Mutating a nanobody against a Tae4 family amidase

An isoleucine, set in a loop between a tyrosine and an arginine, is the most distinctive residue of the site this nanobody covers. The target is a Tae4 family amidase, a type VI secretion effector from Campylobacterales, and the sequence may represent just one domain. All structures and binding effects here are computational predictions, with no experimental measurement behind them.

Target sequence: MATWRATCGTAKKGLKCIRPSWDTIKEAYEKIDEVYERYNNEAVFFHIFNIRERDNNSCALRMSYALNHSGVSIKQELSKPNVRINGSVEQSEVDGYKYIMGAAGMSDFLNAIWGKADKSFGKQELDNECIKWLQSHKKNGVIVIRFYYNEPEFTATGHTTLWYGDKQCLGDYKEVSVSQYAIRPLTSFFEDNRATKFEFWEL

Starting nanobody: QVQLVESGGGLVQAGDSLRLSCAASGRTFDIISMGWFRQAPGKERERVASINWVSGSTDYADSVKGRFTISRDNAKRTLYLQMNTLKPEDTAVYYCAALDKDLDLYWGQGTQVTVSS

Predicted complex (target, then binder):
Amino acid sequence: MATWRATCGTAKKGLKCIRPSWDTIKEAYEKIDEVYERYNNEAVFFHIFNIRERDNNSCALRMSYALNHSGVSIKQELSKPNVRINGSVEQSEVDGYKYIMGAAGMSDFLNAIWGKADKSFGKQELDNECIKWLQSHKKNGVIVIRFYYNEPEFTATGHTTLWYGDKQCLGDYKEVSVSQYAIRPLTSFFEDNRATKFEFWEL
Amino acid sequence: QVQLVESGGGLVQAGDSLRLSCAASGRTFDIISMGWFRQAPGKERERVASINWVSGSTDYADSVKGRFTISRDNAKRTLYLQMNTLKPEDTAVYYCAALDKDLDLYWGQGTQVTVSS
Repeated sequence: MATWRATCGTAKKGLKCIRPSWDTIKEAYEKIDEVYERYNNEAVFFHIFNIRERDNNSCALRMSYALNHSGVSIKQELSKPNVRINGSVEQSEVDGYKYIMGAAGMSDFLNAIWGKADKSFGKQELDNECIKWLQSHKKNGVIVIRFYYNEPEFTATGHTTLWYGDKQCLGDYKEVSVSQYAIRPLTSFFEDNRATKFEFWEL
Repeated sequence: QVQLVESGGGLVQAGDSLRLSCAASGRTFDIISMGWFRQAPGKERERVASINWVSGSTDYADSVKGRFTISRDNAKRTLYLQMNTLKPEDTAVYYCAALDKDLDLYWGQGTQVTVSS
């Protein structure tokens, strides 16, 4: 179980802190991302579900792991009547947690439990306004990037990961950044994946 | 600490090819990504190409796509840049860069590439 705690004074108890601390979710995320980085997507699926021979993108699975281990129980949140998502959710028989399997579902989930993204950018803003905002806004957060939707075989999936504010990079592809000397610019990542939206929730 | 040494630069004619090398030494096991940057006189340093050290995934600046190929020799800890169909606008000092697991960025000393008309 994640160790994060919401700390609210008496005036703030009605505004209960619902987001995990950065340190807690970062620690949880890095544990599962290490499995991905040292091995592959299949190893992440095996670690979480004890299932072999899945060669699917694990980005939302890794974010779900981080949420579950940072005090945000996806199972508990999805039991609430107002928390609805479009997309696959699977329960692990290994740990009993539920996992959101796609980035679009993760976006729906975060919108439901944390509200509208603190900042979002549409397709026309990704190569300029989004980049400039990230360069000047050095806060940590959770992000969801949505992908191109017009191809029949390319479903409304995307990418979800942490944003490392001080290093201005993706948590799972740390070479992808908005720094002046990014080894892989975030704009290049957007183009290669046909990105159409960027959503940011501050932690 | 990582040390990077570039080689293979020189003076060539437009249309020629060159292959740059970057030998990495020191704590090279911590490298997560490497790339090539270049800086022409009076211009900002710009990224040319990059490679994720674990996955082997590559990325290129638009100006060099289809002409340049980044690759690596994992056993020798050496990064390469094959530059084909060189143009005068490719004239620059080319720098090797490495990013480690702590997100520190290391630079080589650079190698000059000059492409004459």

Numbering runs sequentially along each chain, without an antibody scheme. The isoleucine is the target's I183, surrounded by the nanobody's F37, R47, S50 and L105, while the target's neighboring Y181 meets framework residues F37, R45 and W107. Every mutation is in the nanobody, and each mutant is compared with the template, the best design so far.

G35L with D104R gives a large predicted loss. In the template, G35 of CDR1 only grazes the target's I183, and D104 of CDR3 has no stable partner. The mutant cannot be placed reliably on the target. Leucine may crowd I183 where glycine left room, though the charge reversal at 104 could also be responsible.

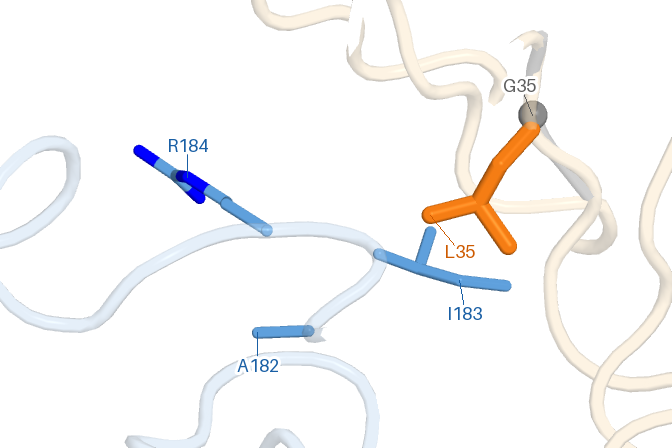
G35L laid onto the template's pose near target A182, I183 and R184, with the old side chain gray, the new one orange and target residues blue. Only one of the repeated predictions is pictured each time, with dashes for its possible hydrogen bonds; only those that persist from model to model count as bonds in the text.

Combining L99S and L103Y in CDR3 also brings a large predicted loss. L99 lies against the target's E175, and L103 against its K167 and K174. These charged side chains have hydrocarbon stems on which a leucine can rest. Serine offers less surface and tyrosine needs more space, but with no dependable model of the complex, both explanations remain inferences.

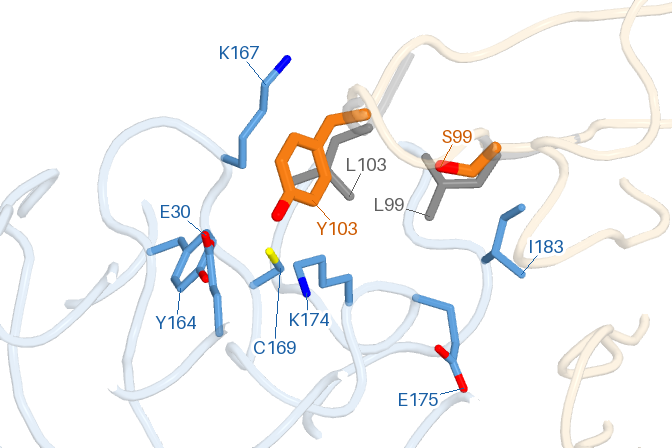
L103Y and L99S laid onto the template's pose, among target residues including K167, K174 and E175.

For S50Y and D59R, both in CDR2, the predicted loss is large. S50 touches the target's I183 and hydrogen-bonds to its backbone. D59 forms a salt bridge with the target's R184 and a hydrogen bond with S188, although it also sits near the like-charged D192. No convincing binding mode emerges. A ring may not fit at 50, and arginine at 59 would face another arginine.

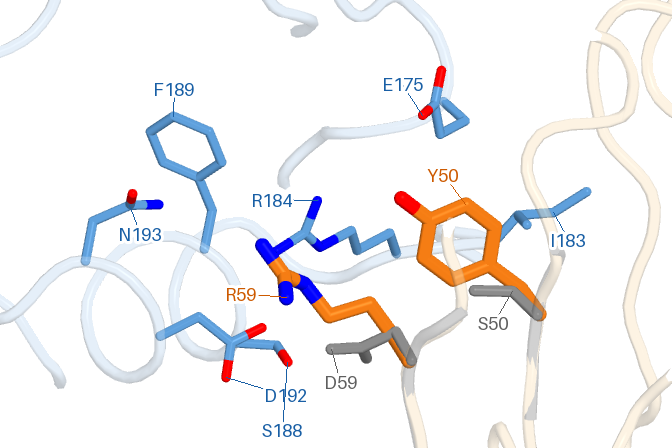
D59R and S50Y laid onto the template's pose, near target I183, R184, S188 and D192.

S33N together with D102S produces a predicted loss. In CDR1, S33 rests against the target's E175, and asparagine keeps that contact while also reaching I183. In CDR3, D102 brushes the target's K167, whereas serine has no lasting contact. These small changes do not readily explain the result, and they show that an added contact need not improve a design.

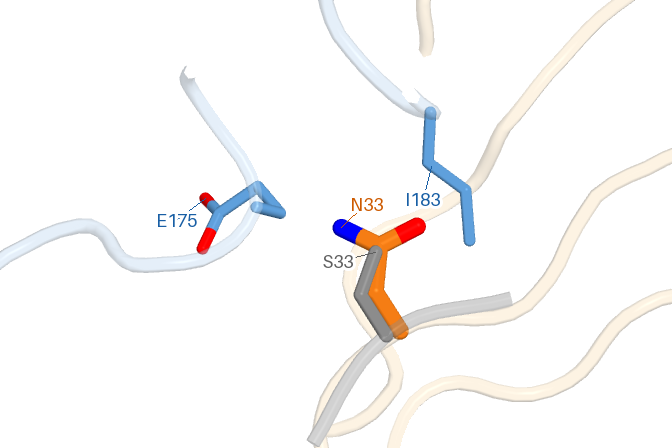
S33N beside target E175 and I183.

The pair S50R and D59S leads to a large predicted loss. The mutant has no trustworthy placement on the target. Like tyrosine, arginine is much bulkier than the serine that fits against the target's I183, and serine at 59 cannot form a salt bridge with R184. Either change could be enough.

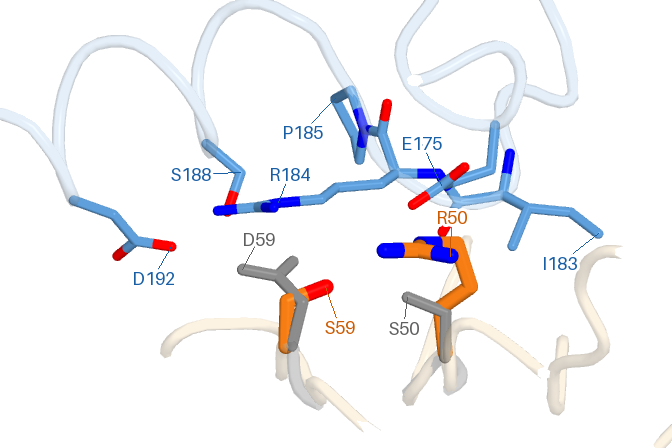
S50R and D59S laid onto the template's pose, near target I183, R184, S188 and D192.

With S33G and D102N, the result is a large predicted loss. Glycine gives up the contact with the target's E175, while N102 gains a backbone hydrogen bond to K167. Farther away, the nanobody's R47 loses its hydrogen bond to the backbone of the target's I183, and its D62 no longer lies near the like-charged E191. The disturbance seems to spread beyond the mutated positions.

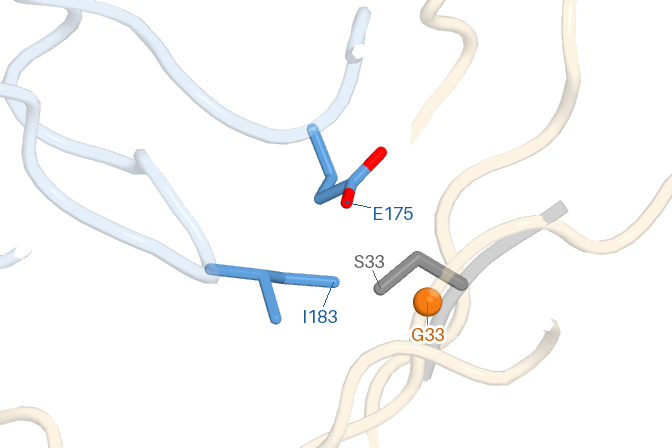
S33G with target E175 and I183.

V54R with L103I gives a predicted gain. In CDR2, valine hardly reaches the target's E37, but arginine lies against this helix residue and hydrogen-bonds to its backbone. In CDR3, isoleucine keeps the leucine's contacts with the target's K167 and K174 and adds the strand residues Y164 and C169. The two side chains are the same size, so branching closer to the backbone may simply suit this patch better. Either mutation could account for the gain, and both go into the new template.

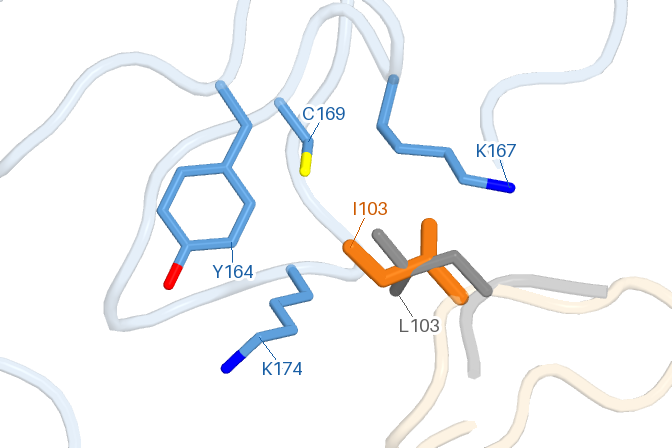
L103I among target Y164, K167, C169 and K174.

R54F and I103W, at those same positions, cause a large predicted loss. The complex can no longer be modelled with confidence. Phenylalanine cannot donate arginine's hydrogen bond to the target's E37, and tryptophan may be too large for the patch around Y164 and C169. That would agree with the earlier tyrosine mutant, although neither ring at 103 is tested alone.

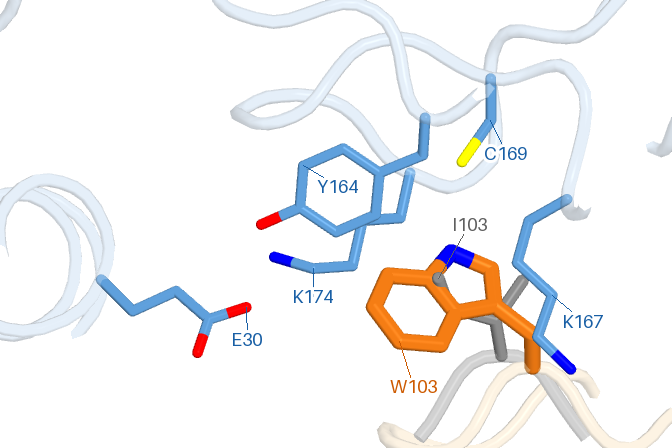
I103W near target Y164, K167, C169 and K174.

Changing CDR2 with N52K and D59Y yields a large predicted loss. In the template, N52 hydrogen-bonds to the target's E175, and D59 touches R184 and hydrogen-bonds to S188. Lysine looks like a reasonable partner for a glutamate, but no reliable structure is available to check this. The tyrosine, which removes the negative charge beside R184, may mask whatever the lysine does.

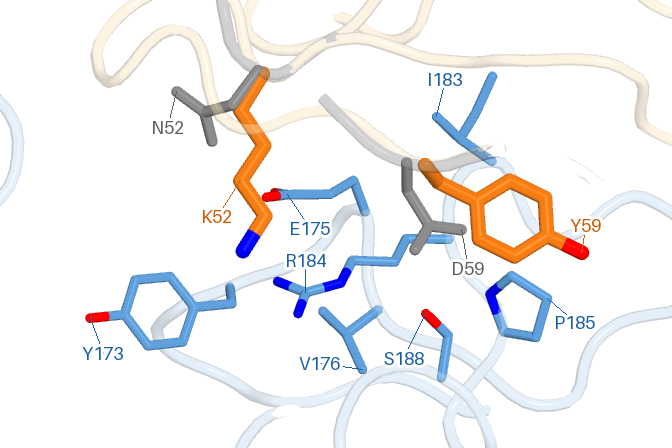
D59Y and N52K laid onto the template's pose, near target E175, R184 and S188.

S33A plus N52R brings a predicted gain. Alanine keeps the serine's contact with the target's E175. Where asparagine offered a hydrogen bond to E175, arginine forms salt bridges with both E175 and E37, hydrogen-bonds to the backbone of D172 and lies against Y173. Its long reach and broad, positively charged tip suit a spot between acidic residues. The contacts point to R52, though its effect is not separated from that of A33. The template now carries A33, R52, R54 and I103.

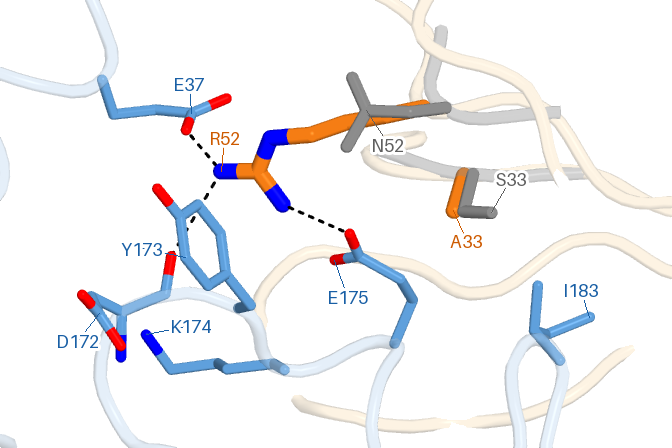
N52R and S33A with target E37, D172, Y173 and E175.

Introducing L99T and L105Q into CDR3 results in a large predicted loss. T99 leaves the target's E175 and only skims I183. Q105 gives up the leucine's contact with I183 and instead hydrogen-bonds to the backbone of Y181. The new bond apparently cannot make up for the nonpolar surface that the two leucines supplied.

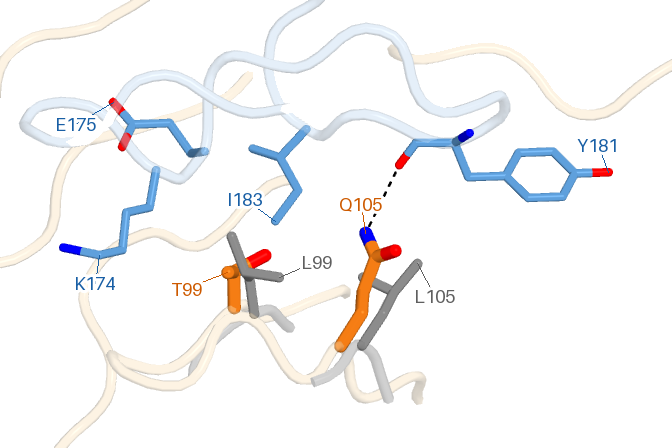
L105Q and L99T near target E175, Y181 and I183.

D59L paired with I103Q shows a large predicted loss. L59 still touches the target's R184, but without the salt bridge or the hydrogen bond to S188, and removing the repulsion from D192 does not rescue the mutant. Q103 stays against the target's K167, C169 and K174 but loses Y164. The nanobody's R52 also lets go of E37 and the D172 backbone. Each position seems to have received the other's chemistry: nonpolar where charge is useful, and polar where hydrocarbon fits.

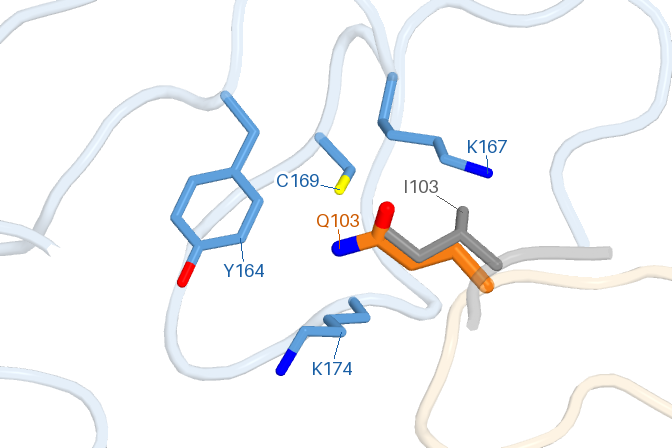
I103Q with target Y164, K167, C169 and K174.

A large predicted loss follows when A97V and K101W enter CDR3. Both original residues are marginal to the interface, with A97 just reaching the target's I183 and K101 just reaching K174. The mutant finds no credible position on the target. Extra bulk might crowd I183 or reshape CDR3, but such faint contacts do not settle the cause.

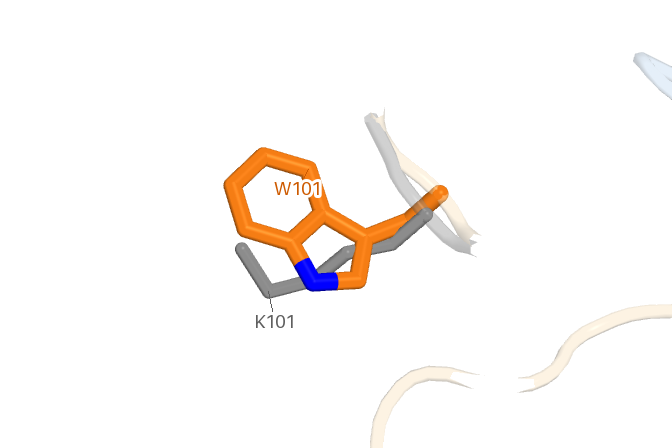
K101W laid onto the template's pose, with no target residue close enough to be drawn.

D59E and K101R preserve both charges and give a large predicted loss. R101 remains on the fringe of the target's K174. E59 still touches R184 and stays near D192, yet loses both the salt bridge and the bond to S188. The nanobody shifts on the target, its R52 loses the salt bridge with E37, and its D62 moves away from E191. Glutamate is only one carbon longer than aspartate, which suggests that geometry matters at 59 as well as charge.

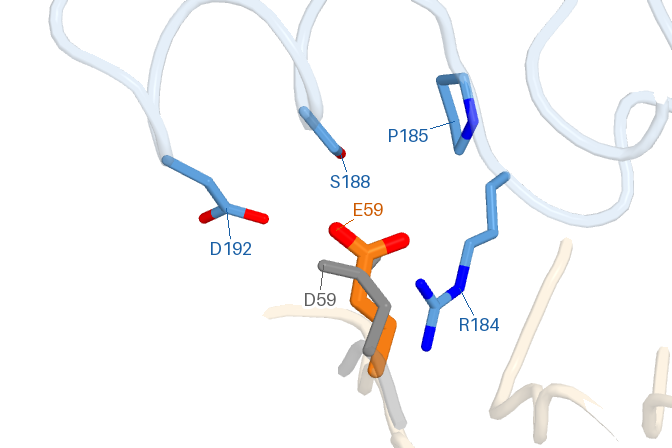
D59E beside target R184, P185, S188 and D192.

R52N with R54P registers a predicted loss. The restored asparagine hydrogen-bonds to the target's E175, but the salt bridges and the contacts with D172 and Y173 disappear. R54, which in this template bonds to the backbone of the target's E37 and leans on R38, becomes a proline that scarcely meets E37. Since A33 and I103 remain, the result supports a contribution from the CDR2 arginines, though proline may also distort the loop.

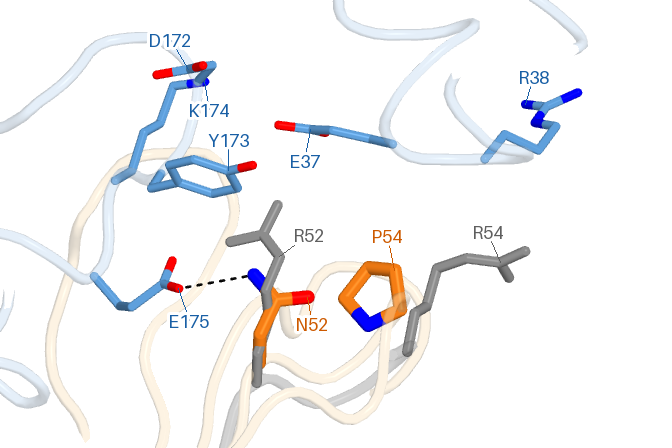
R52N and R54P near target E37, R38, D172, Y173 and E175.

For R52T combined with L105P, there is a large predicted loss. Threonine touches the target's E175 without any of the arginine's polar bonds, and proline withdraws from I183. The nanobody's D104 gains a salt bridge with the target's K167, but its D59 loses R184 and its D62 leaves E191. One new ion pair seems a poor exchange for contacts lost across the site.

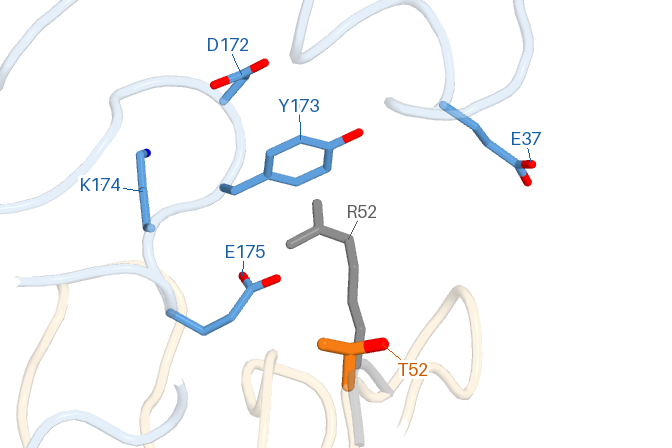
R52T near target E37, D172, Y173 and E175.

The best design is therefore the template carrying S33A, N52R, V54R and L103I. It shows a large predicted gain over the starting nanobody, and its interface is modelled with confidence.

Final nanobody: QVQLVESGGGLVQAGDSLRLSCAASGRTFDIIAMGWFRQAPGKERERVASIRWRSGSTDYADSVKGRFTISRDNAKRTLYLQMNTLKPEDTAVYYCAALDKDIDLYWGQGTQVTVSS

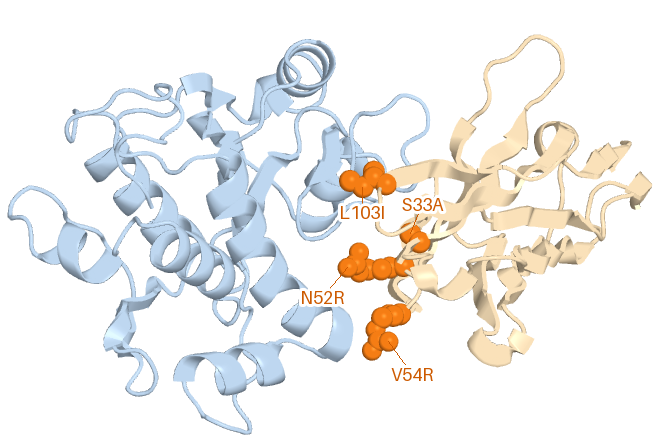
The whole final complex, with the target pale blue, the nanobody pale orange and side chains that differ from the start as orange spheres.

The predictions favor a binder that encloses the target's Y181 and I183, using framework F37, R45, R47 and W107, a small hydrogen-bonding serine at 50 and a leucine at 105. The framework contacts are never mutated, so their importance rests on the structure alone. Around this center, the models favor arginine at 52 between the target's E37 and E175, arginine at 54 reaching the E37 backbone, and aspartate at 59 facing R184 and S188. Nonpolar side chains complete the fit: alanine at 33 and leucine at 99 against the target's E175, and isoleucine at 103 against Y164, K167, C169 and K174.

Because the mutations come in pairs, advice on any single position is an inference. With that caution, the predictions favor avoiding added bulk at 35, 50, 97 and 101, glycine or asparagine at 33, aromatic rings at 103, polar residues at 99, 103 and 105, and proline at 54 or 105. They also favor keeping D59, since every mutant that replaces it, even with glutamate, shows a large predicted loss.